Designing a minibinder for a Natrialbaceae transcriptional regulator

How does a small helical protein recognize a surface where nonpolar side chains lie among histidines, aspartates and arginines? Covering nonpolar groups is generally favorable, but taking water from a neighboring charge is costly unless a partner replaces it. This site, on a transcriptional regulator from Natrialbaceae, poses that problem for a 63-residue binder.

Target sequence: MSRERIEREVLKALAAQAPLHVMDLSNIITEHPVSVDLACARLHKQNQTFPVGRGVYDVTDRGWRRLEALDDGQQESSRLEG

Starting binder: SDEIFEELEKGFKEIIERNPNLDSPPPYKLFKSMLEYARKNPEASDERLIDFFQIFVEYILSQ

All structures and binding effects here are computed predictions, not laboratory measurements. Each mutant is built from and compared with the working design, the best so far. Residues belong to the binder unless marked as the target's.

1. Is the L30->M, M34->Y, Y37->H mutant predicted to bind about as well as the starting design? No, it binds worse. All three edits sit in helix 2. Y34 keeps target V34 but loses target H32, H37 no longer reaches target S35, and position 30 stays marginal. Y59 also loses its hydrogen bond to target D24. Thinner contact may explain the decline.

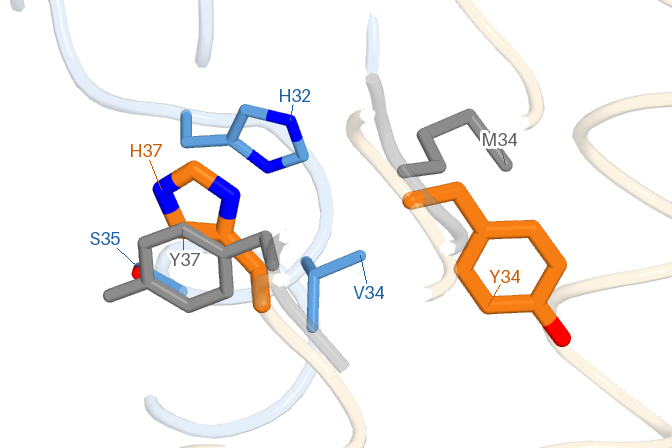
Y37->H and M34->Y beside target H32, V34 and S35, with old side chains gray, new ones orange and target residues blue. Here and below, any dashes link polar atoms that lie close in one sampled model; a bond that most other predictions lack is treated as absent in the text.

2. Does the R48->K, Y59->H mutant hold the target more tightly? Seemingly not; its predicted grip loosens greatly. In helix 3, K48 lacks arginine's salt bridge to target D37. H59 still lies against target H21 and M23 but loses the hydrogen bond to target D24. Both shorter side chains may struggle to reach their acidic partners.

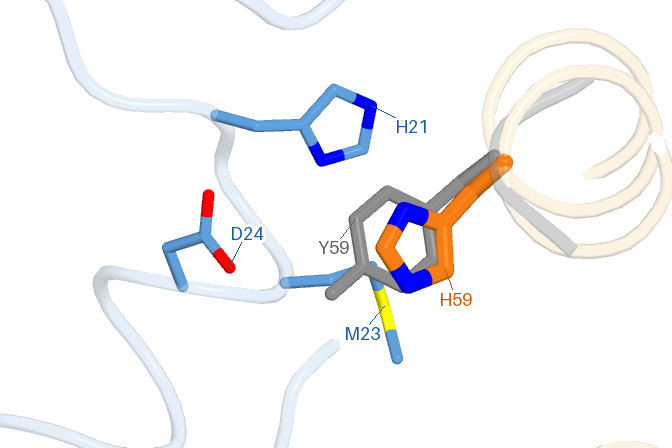
Y59->H beside target H21, M23 and D24.

3. Is F52->E with Q54->P a gain, a loss or a wash? A large predicted loss. In the working design, F52 nestles among target M23, P33, V34 and D37, and Q54 hydrogen-bonds to target R54. The mutant cannot be placed reliably. Plausibly, glutamate suits that partly nonpolar, partly acidic patch poorly, and proline disrupts helix 3.

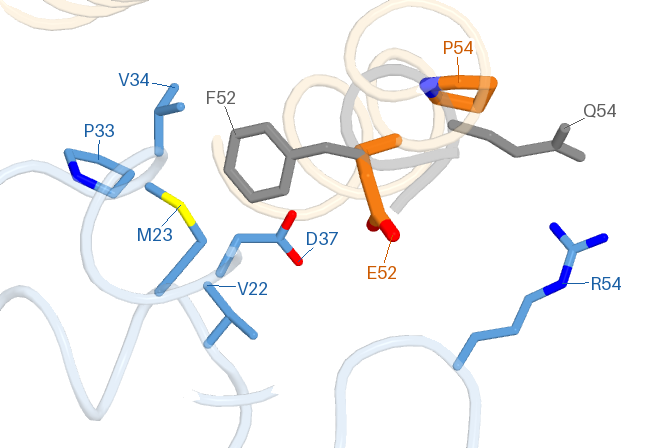
F52->E and Q54->P with target M23, P33, V34, D37 and R54.

4. Would D51->F with S62->A make the binder better? Probably, yes. Neither helix 3 position has a steady contact beforehand, and afterward F51 only brushes target D37, R54 and G55. Elsewhere, R48 gains a hydrogen bond to target Y57, and I55 adds packing against target H21 and V22. Removing an acid near target D37 may help the helix settle, as may alanine's preference for helices. Both edits enter the working design.

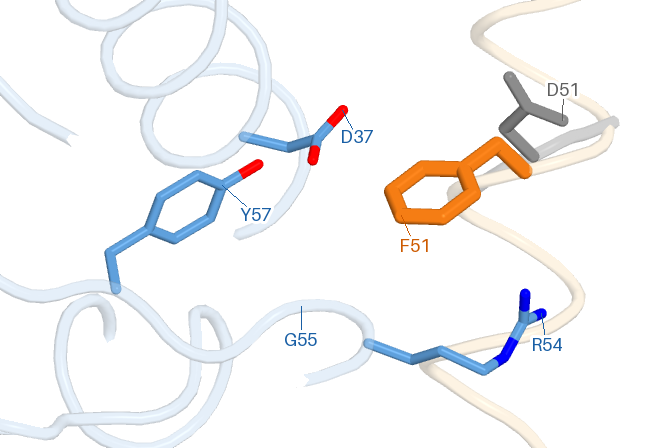
D51->F beside target D37, R54, G55 and Y57.

5. For binding, is the M34->Y, E43->T, Y59->I mutant an upgrade or a downgrade? A steep predicted downgrade. Beforehand, M34 contacts target H32, P33 and V34, loop residue E43 pairs with target R3 and R42, and Y59 hydrogen-bonds to target D24. No trustworthy bound arrangement emerges, so any of the edits could be responsible.

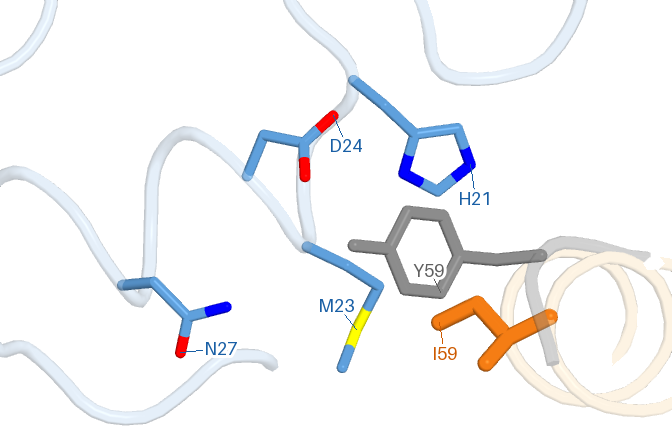
Y59->I, overlaid on the working design's pose, near target H21, M23 and D24.

6. Is it true that I55->S with Y59->W would favor binding? No, the pair is expected to disfavor it. S55 makes a backbone hydrogen bond to target H21 but gives up isoleucine's packing against target H21, V22 and G55. W59 retains most of tyrosine's contacts, including the bond to target D24, so the smaller residue at 55 is the likelier cause.

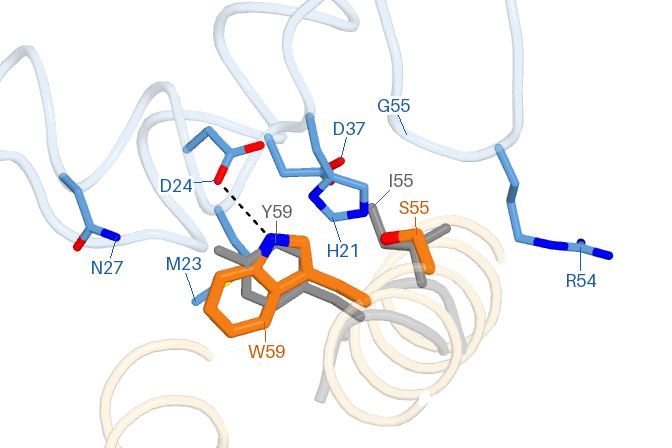
I55->S and Y59->W with target H21, M23, D24, R54 and G55.

7. Do the R48->K, Q54->Y mutant and the working design bind about equally? No, the mutant's predicted binding is far worse. R48 normally links to target D37 and Y57, and Q54 to target R54. The new contacts are too uncertain to describe. Lysine keeps the charge but may miss arginine's reach and broad hydrogen-bonding group.

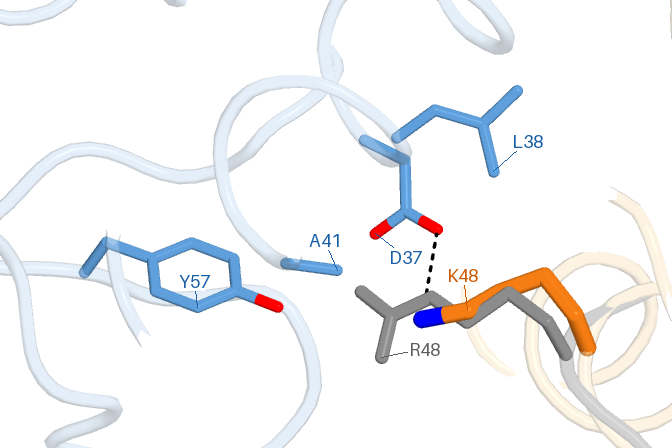
R48->K beside target D37, L38, A41 and Y57.

8. Does the Y37->Q, E58->D mutant hold on more tightly? Seemingly not; its modelled grip loosens. Q37 trades packing against target S35 for a hydrogen bond, while D58 keeps the salt bridge to target R54 but not the packing. Although N41 gains target L38, M34 loses target H32 and I55 loses target V22 and R54. The new bond apparently cannot repay the lost packing.

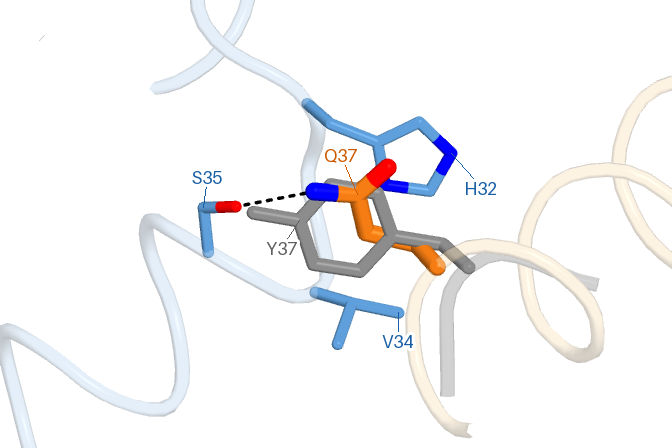
Y37->Q beside target H32, V34 and S35.

9. Is L30->F with Y59->L a gain, a loss or a wash? A heavy computed loss. Beforehand, L30 rests on target P33, and Y59 covers target H21, M23 and D24. The mutant has no dependable placement. Leucine offers neither a ring nor a side-chain hydrogen bond, and phenylalanine might crowd position 30.

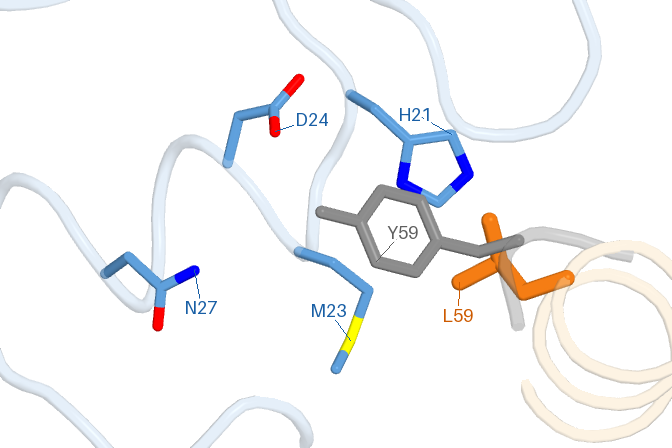
Y59->L beside target H21, M23, D24 and N27.

10. Would F52->W with Y59->H improve the binder? Probably not; it looks worse. W52 gains a hydrogen bond to target D37 and contact with target L38, but leaves target M23 and P33. H59 keeps only target M23. M34 also loses packing, and E43 its bridge to target R3, suggesting a disturbed fit across the interface.

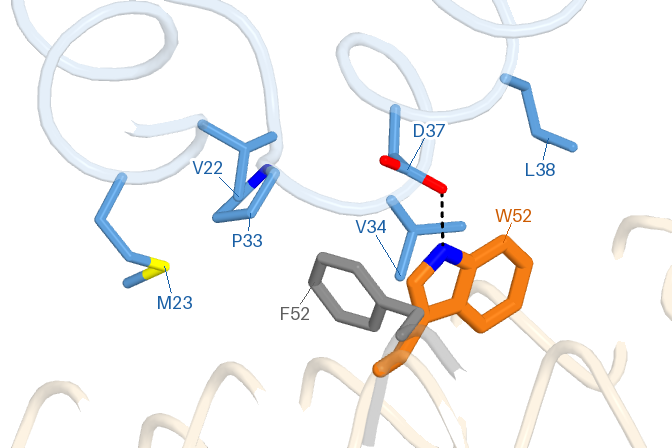
F52->W among target M23, P33, V34, D37 and L38.

11. Is the E43->A, A44->L, R48->E mutant an upgrade or a downgrade? Neither; the prediction is a sideways move. The salt bridges to target R3, R42 and D37 disappear, as does the bond to target Y57. In the loop, L44 settles against target L38, which A44 only grazes. That packing may compensate, or the bridges may be worth little overall. The edits are not kept.

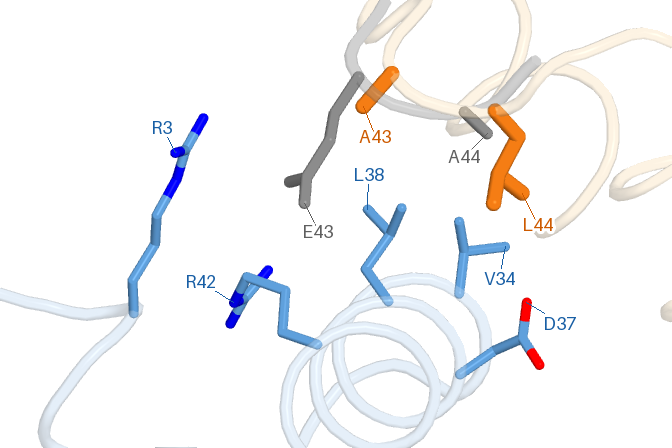
E43->A and A44->L near target R3, L38 and R42.

12. Is it true that M34->I, Y37->V and Y59->W together would favor binding? Yes, as modelled. I34 keeps only target V34, and V37 keeps target H32 and V34 while losing target S35. W59, like tyrosine, lies against target H21 and M23 and hydrogen-bonds to target D24. These contacts do not explain the gain, though the compact helix 2 residues or the broader ring may fit more snugly. All three edits join the working design.

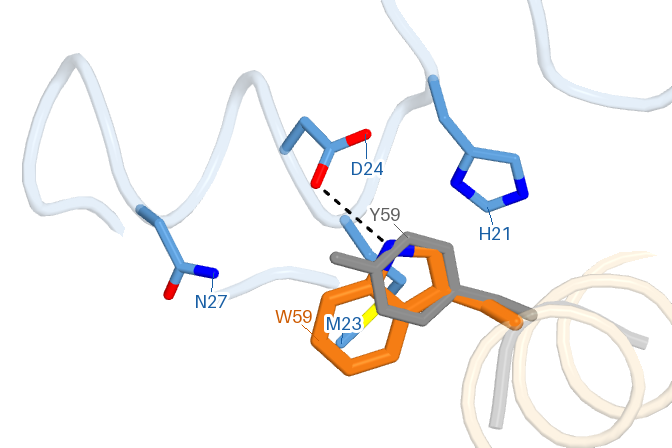
Y59->W beside target H21, M23, D24 and N27.

13. Does the E43->Y, E58->Y mutant bind about as well as the working design? No, it is predicted to bind far worse. The glutamates pair with target R3, R42 and R54, and the mutant finds no convincing bound position. Lost charge may matter, but mutant 11 tolerates losing E43, so tyrosine's bulk or the loss of E58 may matter more.

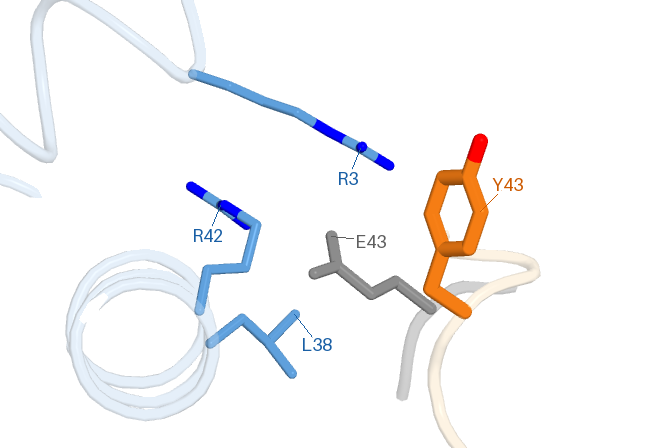
E43->Y, overlaid on the working design's pose, near target R3, L38 and R42.

14. Does the E58->D, W59->N mutant grip the target more tightly? Seemingly not; its computed hold weakens sharply. D58 preserves the bridge to target R54, but N59 loses target H21 and the bond to target D24. I55 and F56 shed packing, although N41 and F51 gain some. The large ring at 59 may help seat this end of helix 3.

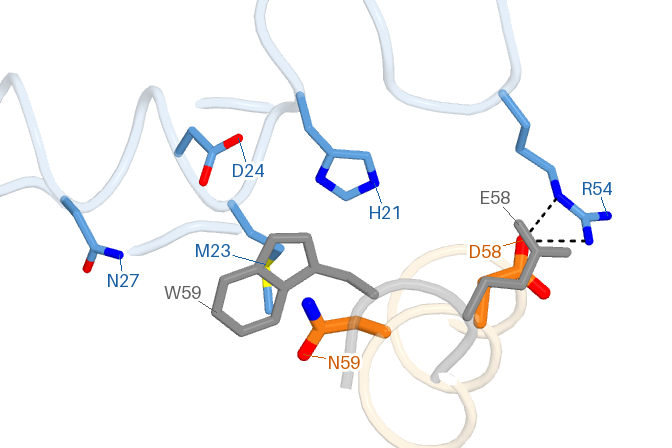
W59->N and E58->D with target H21, M23, D24 and R54.

15. Is N41->F with Q54->G a gain, a loss or a wash? A predicted loss. In the loop, F41 turns a glancing contact into packing against target V34 and L38, but E43 loses target L38 and R42. G54 forfeits the hydrogen bond to target R54. The ring may displace E43, and glycine may loosen helix 3.

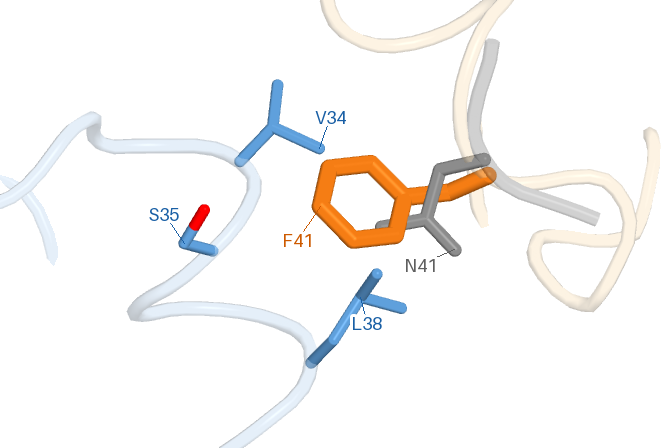
N41->F beside target V34, S35 and L38.

16. Would E47->A, F52->I and I55->S make a better binder? Probably not; it looks worse. Position 47 has no lasting contact either way. I52 retains only target D37, and S55 exchanges its packing for a backbone hydrogen bond to target H21. New contacts from L30, R48 and F51 seem unable to replace that nonpolar coverage.

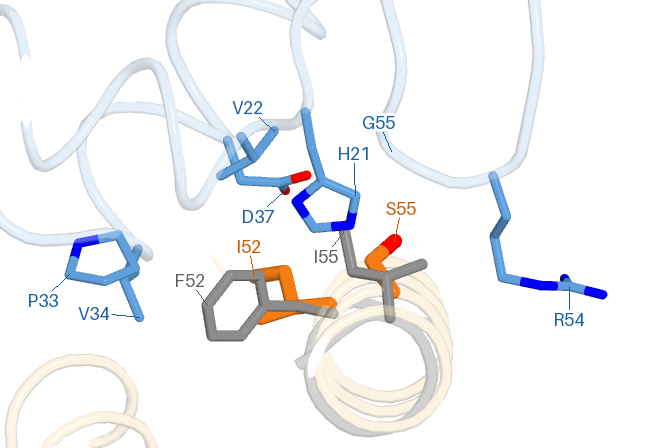
I55->S and F52->I with target H21, V22, P33, V34, D37 and R54.

17. Is the L30->Q, F56->Y, E58->D mutant an upgrade or a downgrade? A downgrade in predicted binding. Q30 stays peripheral, Y56 still meets target M23, and D58 still pairs with target R54. Q54 loses its bond to that arginine, while R48, F51 and I55 gain contacts. The cause is unclear, though added polarity near target M23 may be costly.

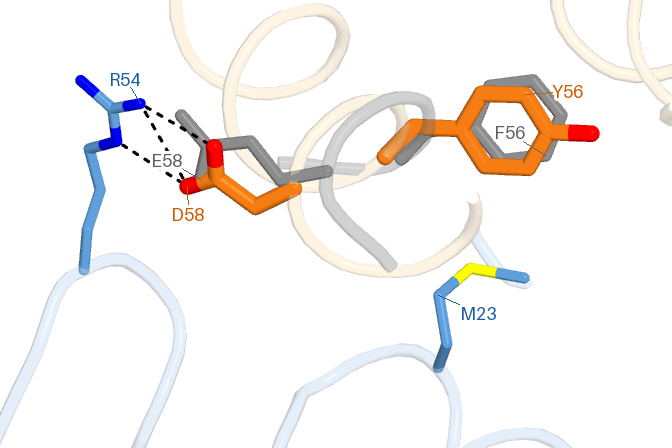
F56->Y and E58->D beside target M23 and R54.

The best design overall is mutant 12, which carries M34->I, Y37->V, D51->F, Y59->W and S62->A. It is predicted to bind far better than the start, with a confidently modelled interface.

Final binder: SDEIFEELEKGFKEIIERNPNLDSPPPYKLFKSILEVARKNPEASDERLIFFFQIFVEWILAQ

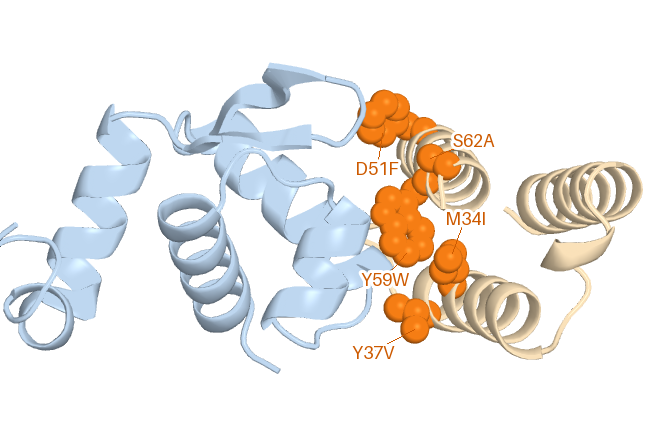
The final complex, with the target pale blue, the binder pale orange and side chains that differ from the start as orange spheres.

What does this target want from a binder? The predictions favor a nonpolar face on helix 3: F52 against target M23, P33 and V34, I55 against target H21, V22, R54 and G55, and F56 against target M23. At 59 they favor tryptophan or tyrosine, large rings that also hydrogen-bond to target D24. F51 with A62 is favored, as are compact I34 and V37 over target V34 together with W59, though only as combinations.

Around this core, the favored design pairs Q54 and E58 with target R54, R48 with target D37, and E43 with target R3 and R42. E43 and R48 appear replaceable when changed together with A44->L. The predictions discourage combinations that shrink 55, 58 or 59, replace F52 or Q54, or put lysine at 48, although none of these changes is tested alone.